The starting design is a 63-residue helical minibinder aimed at the flagellar assembly protein FliW from Ignavibacteriota. Structures and binding effects throughout come from computation, not from experiment.

Target sequence: MKIQNKQFGEIEFEQNSVIKFDEGLLGFEELKQFLLITEKDGFFFWLTSIDQPEIIFPLFSIKLLNEELKPLESVEPFGIVKLDKEPQNITINLKAPVFIDQDNKIGYQKIVENEEYPVDYPLFTNN

Starting binder: MLTVERVKRFIAKMDPERAEFYARLIEAHEAGDEDAIARLRENGPEGTESLADFLDMFFRARQ

The predicted pose of the binder on its target:
């Protein structure tokens, strides 16, 4: 199976690599099939739509921001990253984390009902 | 926000060769030693460019 986009060019993958989001993502509820593309040692994960391959969500593990989090066994929480050419402006969405279970190939997104978890948390700066 | 100490702890769990490479790269960034950074990256182990790019971005944001 193959998809192509500007960021990664041609991506060849097996069906067992597909991560299913039965309810999609907020604002993208129609997109239900994704690849989670990673690079060796990389901290960014790229959740890439199979149906619309130019739609890519940069992810960053919330565990790296808060070591006290204990994930459910194979489920890891990610925040969607808003990239910027100025690294001090890069933010992570802690309000609506994306949960991915790579063992079962499922994912889902939920809104955290804690007003202290912002949509635009600075990733690299003190604030 | 992401801290240097959390990055170091994550790196410390890697293969010793890779962990040592990233530790040296972090030390070079902390020292502001651009020549050391360039030398380390030019001679880095295979597959280290992604995290090396991340570290460059991370330290640049904190200047």
């Amino acid at each position: 199976m193959k998809i192509q986009n500007k960021q990664f060019g041609e991506i060849e993958f097996e069906q067992n690599s597909v991560i299913k989001f039965d309810e999609g993502l907020l604002g993208f509820e129609e997109l239900k099939q994704f690849l989670l593309i990673t690079e060796k040692d990389g901290f960014f994960f790229w959740l890439t739509s199979i149906d619309q391959p130019e739609i890519i969500f940069p992810l960053f593990s919330i565990k790296l921001l808060n070591e006290e989090l204990k994930p459910l066994e194979s489920v890891e929480p990610f925040g969607i990253v808003k990239l910027d050419k100025e690294p001090q402006n890069i933010t992570i969405n802690l309000k609506a984390p994306v949960f991915i279970d790579q063992d079962n190939k499922i994912g889902y997104q939920k809104i955290v009902e804690n007003e202290e978890y912002p949509v635009d948390y600075p990733l690299f700066t003190n604030n | 926000m992401l801290t240097v100490e959390r990055v170091k702890r994550f790196i410390a769990k890697m293969d010793p060769e890779r962990a040592e490479f990233y530790a040296r790269l972090i030390e070079a960034h902390e020292a502001g030693d651009e020549d050391a950074i360039a030398r380390l990256r030019e001679n880095g182990p295979e597959g280290t460019e992604s995290l090396a790019d991340f570290l460059d971005m991370f330290f640049r944001a904190r200047q």

The binder's N-terminal loop lies along the target's tail, from Tyr121 to Asn126. Its first helix faces target Phe43, Leu64, Leu65 and Glu67, while its second meets Lys40 and Asp41. Its fourth helix covers a hydrophobic patch that includes target Phe43, Phe44, Phe60, Pro87 and Phe124. Each round changes the current lead, the best binder so far, which at first is the starting design.

## Round 1

Problem: What does R18W do in the binder's second helix?

Solution: R18W is predicted to be very damaging. Arg18 forms a salt bridge with target Asp41 and rests against Lys40 despite their like charges. With tryptophan, the model finds no reliable binding arrangement. Losing the charge pair may be responsible, as may the added bulk.

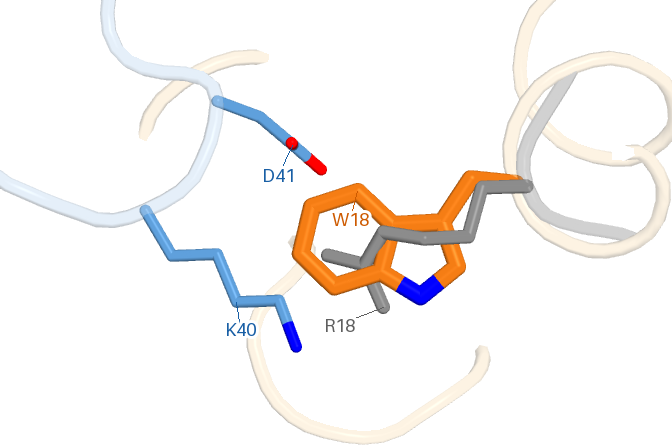
R18W overlaid on the earlier pose, with the old side chain gray, the new one orange, and target Lys40 and Asp41 blue. These views use one predicted model apiece and draw its polar contacts as dashes; the description keeps to bonds found in a majority of the models.

## Round 2

Problem: How does M1I affect the binder's N-terminus?

Solution: Predicted affinity falls sharply with M1I. Met1 lies against target Phe124, Thr125 and Asn126, whereas isoleucine keeps only the backbone hydrogen bond to Tyr121. Binder Leu2 also loses its contact with target Phe60 and its backbone bond to Leu123. Branching close to the backbone may unseat this end of the chain.

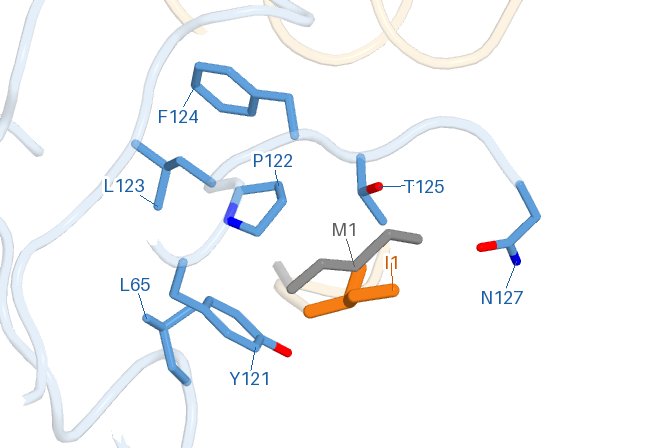
M1I beside the target's tail, including Tyr121, Phe124 and Thr125.

## Round 3

Problem: What follows from L2M, one position along?

Solution: L2M brings a predicted gain and is carried forward. Like leucine, methionine touches target Phe60 and Leu64 and makes a backbone hydrogen bond with Leu123. It also reaches target Phe43 and Leu65, although binder Phe10 loses touch with Leu64. It plausibly fits this hydrophobic hollow better than leucine does.

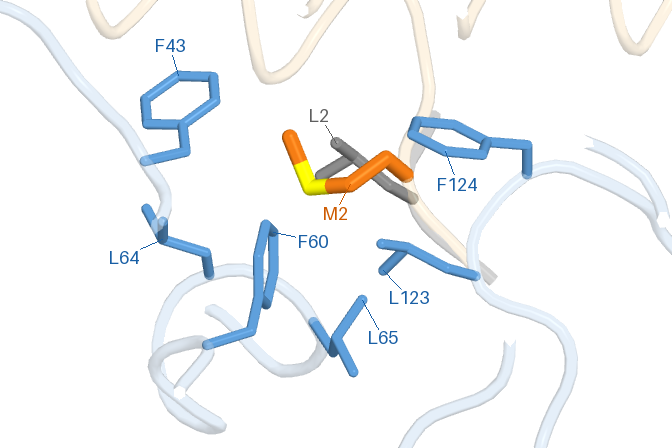
L2M among target Phe43, Phe60, Leu64 and Leu65.

## Round 4

Problem: How does R9Y+F54Y, spanning the first and fourth helices, compare with the current lead?

Solution: R9Y+F54Y is predicted to be harmful. Arg9's salt bridge to target Glu67 disappears, and Tyr9 finds no lasting partner. Tyr54 keeps Phe54's contacts with target Phe43, Phe60 and Phe124 but misses Phe44. Binder Met2 also loses its backbone bond to target Leu123. Either change could account for the loss.

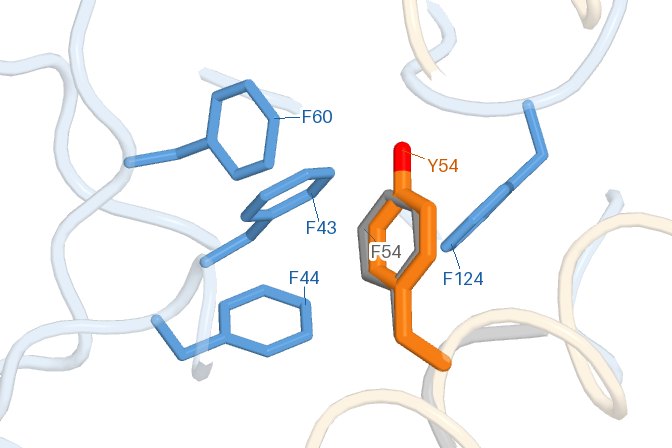
F54Y with target Phe43, Phe44, Phe60 and Phe124.

## Round 5

Problem: What is the effect of F10R in the first helix?

Solution: F10R is predicted to be advantageous and joins the current lead. Arginine retains phenylalanine's contact with target Phe43 and adds a hydrogen bond to the backbone of Gly42. Its long stem and polar tip seem suited to this border between ring and backbone. Nearby, binder Arg6 gains a salt bridge with target Glu67 and moves its hydrogen bond from the backbone of Leu65 to that of Leu64, while binder Met2 leaves both leucines.

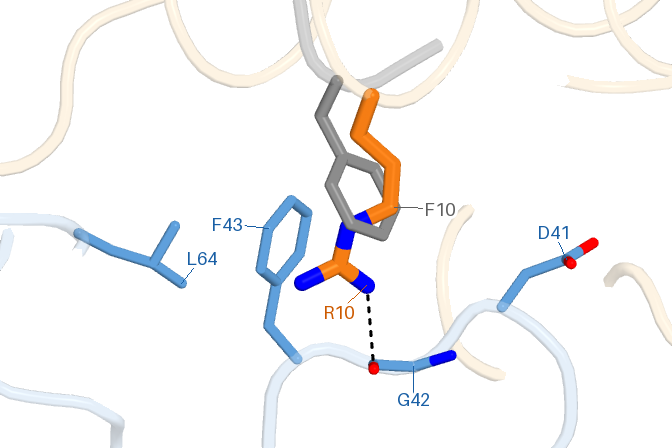
F10R beside target Gly42 and Phe43.

## Round 6

Problem: Near the binder's C-terminus, what does R62Q do?

Solution: R62Q is predicted to be harmless, with no clear benefit, so Arg62 stays. Both residues hydrogen-bond to the backbone of target Phe124, which suggests that this interaction needs no positive charge.

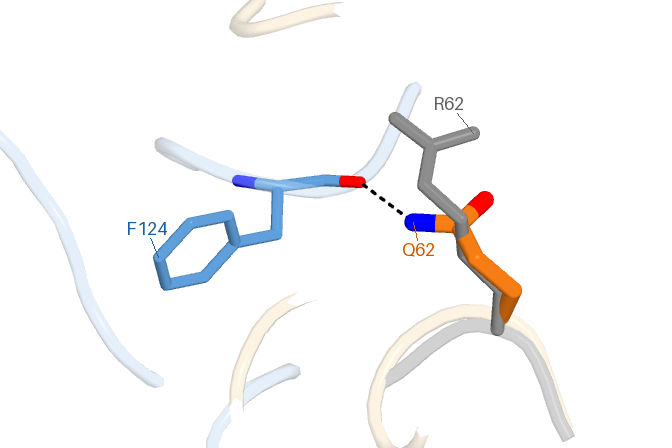
R62Q next to target Phe124.

## Round 7

Problem: How does the first helix respond to V7P?

Solution: V7P causes a large predicted loss. Val7 rests on target Phe43, but the proline variant cannot be placed on the target with confidence. Proline lacks the amide hydrogen used in helical hydrogen bonding, so it probably distorts the helix.

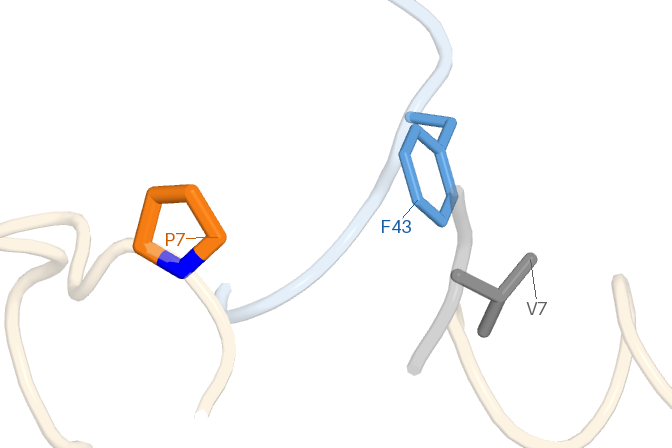
V7P overlaid on the earlier pose, near target Phe43.

## Round 8

Problem: What happens with R6W+S50Q, in the first and fourth helices?

Solution: R6W+S50Q is predicted to be severely damaging. Trp6 keeps the hydrogen bond to the backbone of target Leu64 and reaches Phe43, but cannot form Arg6's salt bridge with Glu67. Gln50 touches target Glu39, as serine does. Binder Met1 also loses its hold on target Tyr121 and Thr125. Position 6 shows more disruption than position 50, but their effects are not separated here.

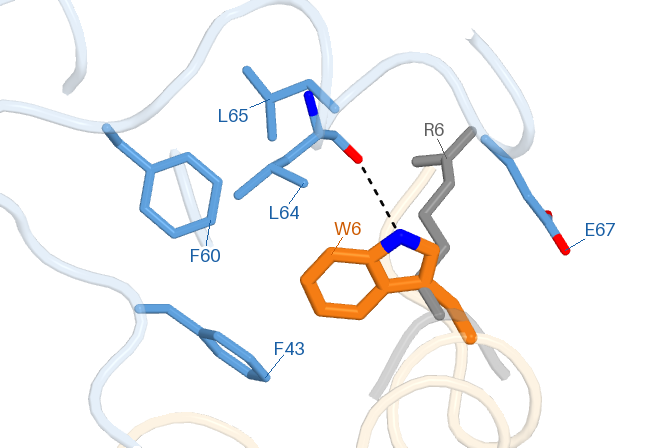
R6W with target Phe43, Leu64, Leu65 and Glu67.

## Round 9

Problem: How does M1P+S50A fare, at the N-terminus and in the fourth helix?

Solution: Predicted affinity rises with M1P+S50A, and both changes are kept. Pro1 gives up methionine's backbone hydrogen bond to target Tyr121 but nestles against that residue, as well as Phe124, Thr125 and Asn126. Ala50 preserves serine's contact with target Glu39. A compact ring may suit the target's tail, and alanine generally favors helices, but neither change can be credited alone.

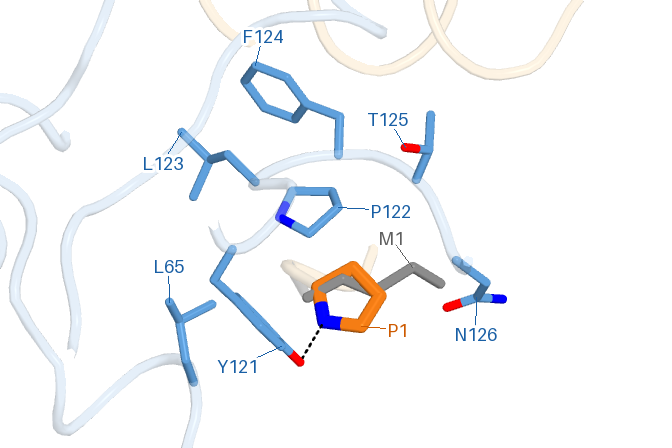
M1P against target Tyr121, Phe124, Thr125 and Asn126.

## Round 10

Problem: What comes of L51W+R60Q, both in the fourth helix?

Solution: A steep predicted loss follows L51W+R60Q. In the current lead, Leu51 sits against target Asp41 and Phe43, and Arg60 against Pro87. The variant yields no trustworthy model of the complex. Crowding by tryptophan is plausible, though the loss of Arg60 could also contribute.

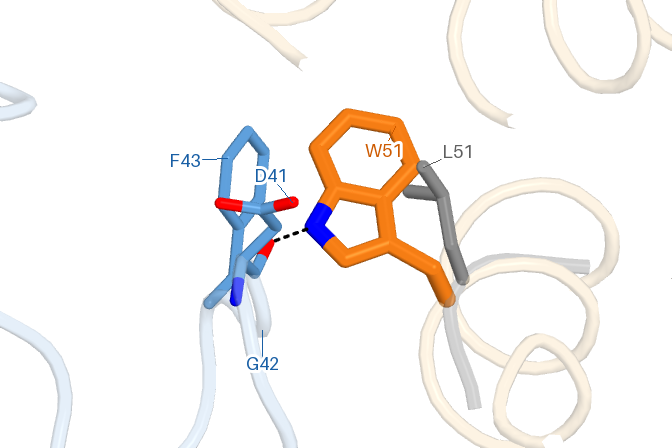
L51W near target Asp41, Gly42 and Phe43.

## Round 11

Problem: What does M14N do in the loop after the binder's first helix?

Solution: M14N is predicted to be highly harmful. Met14 leans on target Asp41, which the shorter, polar asparagine only grazes. That small difference hardly explains so large an effect; methionine may also support the binder's own loop.

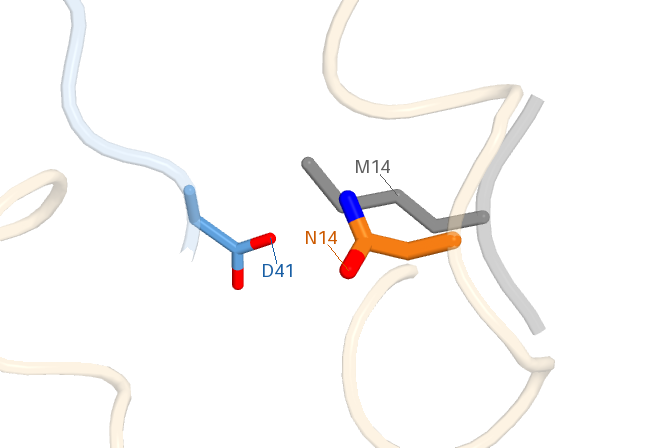
M14N beside target Asp41.

## Round 12

Problem: What is the result of F58S in the fourth helix?

Solution: With F58S, predicted affinity drops steeply. Serine still touches target Phe124, but offers far less nonpolar surface than phenylalanine. Binder Pro1 also loses target Asn126, and binder Ala61 loses Gln88, suggesting that the ring helps seat both ends of the binder.

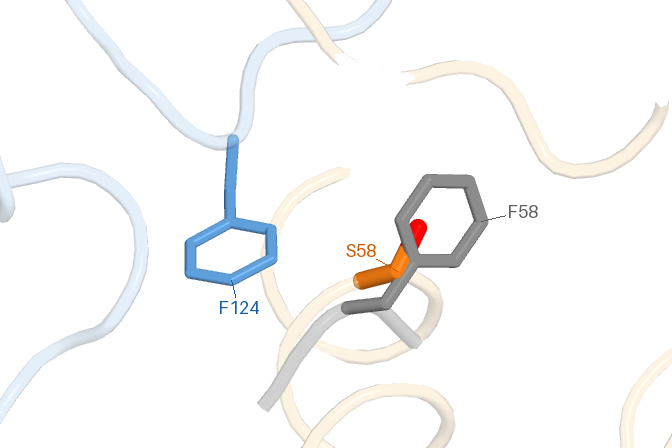
F58S against target Phe124.

## Round 13

Problem: How does F54Y perform on its own?

Solution: F54Y alone is predicted to be damaging. Tyrosine again keeps target Phe43, Phe60 and Phe124 while losing Phe44, and binder Pro1 slips off Phe124. The added hydroxyl probably fits poorly among these nonpolar rings. This change could therefore explain at least part of round 4.

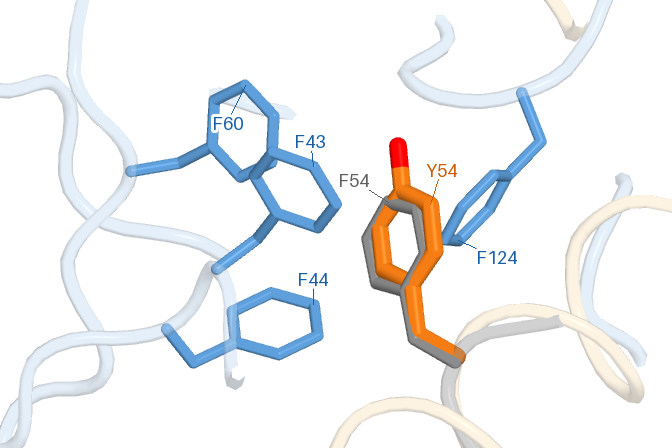
F54Y amid target Phe43, Phe44, Phe60 and Phe124.

## Round 14

Problem: What does P1Q+V7A do at the N-terminus and in the first helix?

Solution: P1Q+V7A gives a predicted loss. Gln1 trades proline's packing along the target's tail for hydrogen bonds to the backbone of Thr125 and Asn126. Ala7 still touches target Phe43, with a smaller side chain than valine. Reduced nonpolar contact at either position may be the cause.

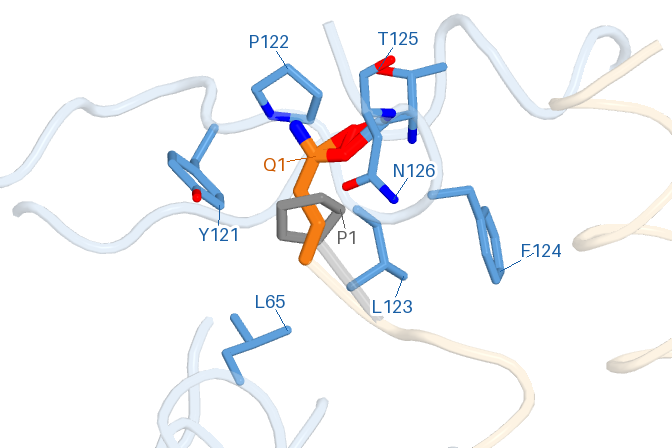
P1Q along the target's tail, including Thr125 and Asn126.

## Round 15

Problem: How does M57D affect the fourth helix's contact with the target?

Solution: M57D is predicted to be tolerated, ranking about level with the current lead, which keeps Met57. Aspartate maintains methionine's contacts with target Pro87 and Phe124 but not Phe44. Accepting a charge here suggests that the position is partly exposed to water.

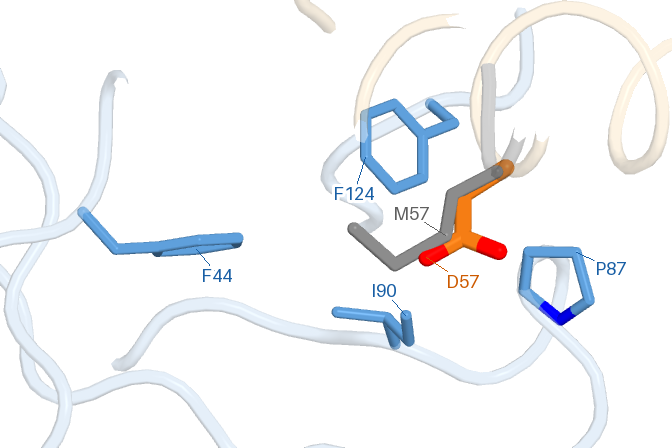
M57D with target Phe44, Pro87, Ile90 and Phe124.

## Round 16

Problem: What follows from M14Q+R62L, in the first connecting loop and near the C-terminus?

Solution: Predicted affinity falls heavily with M14Q+R62L. Gln14 replaces methionine's packing on target Asp41 with a hydrogen bond to its backbone. Leu62 merely brushes target Phe124 and loses the hydrogen bond that arginine and glutamine both make. Binder Met2 and Arg6 also shift toward target Leu65. The blame cannot be assigned to one change.

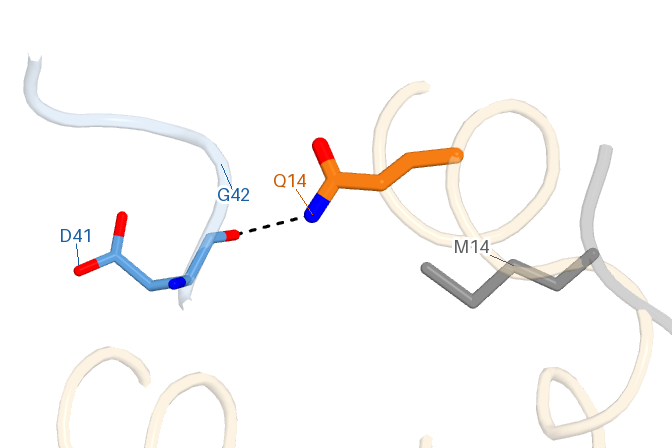
M14Q near target Asp41 and Gly42, with the old binder overlaid on the new pose.

## Round 17

Problem: What is the effect of R6F in the first helix?

Solution: R6F is predicted to be harmful. Phenylalanine touches target Phe43 and Leu64 but forfeits arginine's salt bridge with Glu67 and its hydrogen bond to the Leu64 backbone. Binder Pro1 loses target Phe124, and binder Met2 its backbone bond to Leu123. Together with round 8, this suggests that a ring cannot make up for the charge pair.

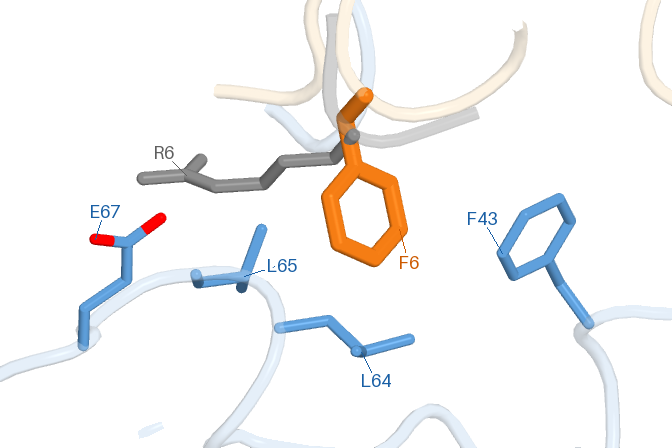
R6F with target Phe43, Leu64, Leu65 and Glu67.

## Round 18

Problem: How does M14E fare in the first connecting loop?

Solution: The result of M14E is a predicted loss. Unlike methionine, glutamate makes no persistent contact with the target, and binder Arg18 loses touch with target Lys40. Repulsion from target Asp41 may contribute, but the neutral replacements also appear in poorer designs, so losing methionine's packing is the likelier common cause.

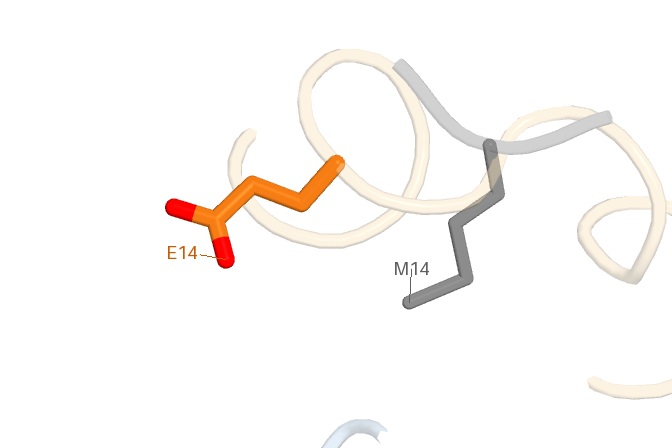
M14E with the old binder overlaid on the new pose and no target residue close enough to be drawn.

## Round 19

Problem: What does M2I do in the N-terminal loop?

Solution: M2I is predicted to be tolerated, without a clear gain, so Met2 remains. Isoleucine keeps target Phe60 and the backbone bond with Leu123, and exchanges Phe43 for contacts with Leu64, Leu123 and Phe124. Binder Arg10 loses its hydrogen bond to target Gly42. The hollow apparently accepts more than one hydrophobic arrangement.

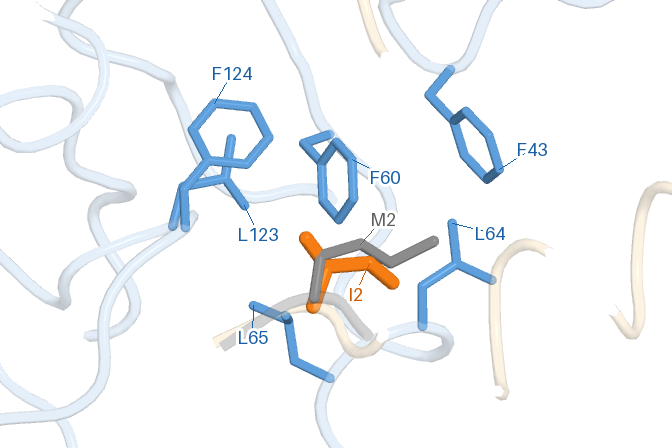
M2I among target Phe43, Phe60, Leu64, Leu123 and Phe124.

## The final design

The best design is the one from round 9, carrying M1P+L2M+F10R+S50A. It is predicted to bind far better than the starting design, and its interface is modelled with confidence.

Final binder: PMTVERVKRRIAKMDPERAEFYARLIEAHEAGDEDAIARLRENGPEGTEALADFLDMFFRARQ

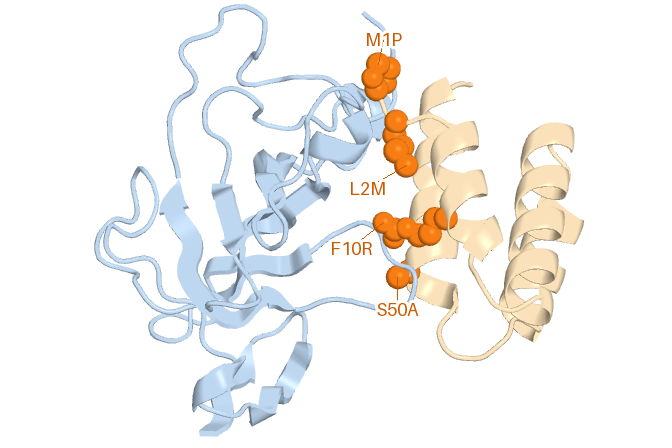
The final complex, with the target pale blue, the binder pale orange and the side chains that differ from the start shown as orange spheres.

## What the target wants from a binder

The predictions favor nonpolar cover for target Phe43, Phe44, Phe60 and Phe124. Binder Phe54 meets this whole cluster, supported by Val7, Leu51 and Phe58. At the N-terminus, the favored design has Pro1 lying along the target's tail, followed by methionine or isoleucine in the hydrophobic hollow, with a backbone bond to target Leu123.

Around this center, the predictions favor arginines: binder Arg6 paired with target Glu67, alongside Arg9; binder Arg10 across target Phe43 and Gly42; and binder Arg18 paired with target Asp41. Position 14 does best with methionine. There is more freedom at position 57, which accepts aspartate, and at 62, where glutamine preserves the hydrogen bond.

The predictions disfavor isoleucine at binder position 1, aromatic rings at 6 and 18, proline at 7, polar residues at 14, tyrosine at 54 and serine at 58. Tyrosine at 9, tryptophan at 51 and leucine at 62 also warrant caution, although each is tested only alongside another change.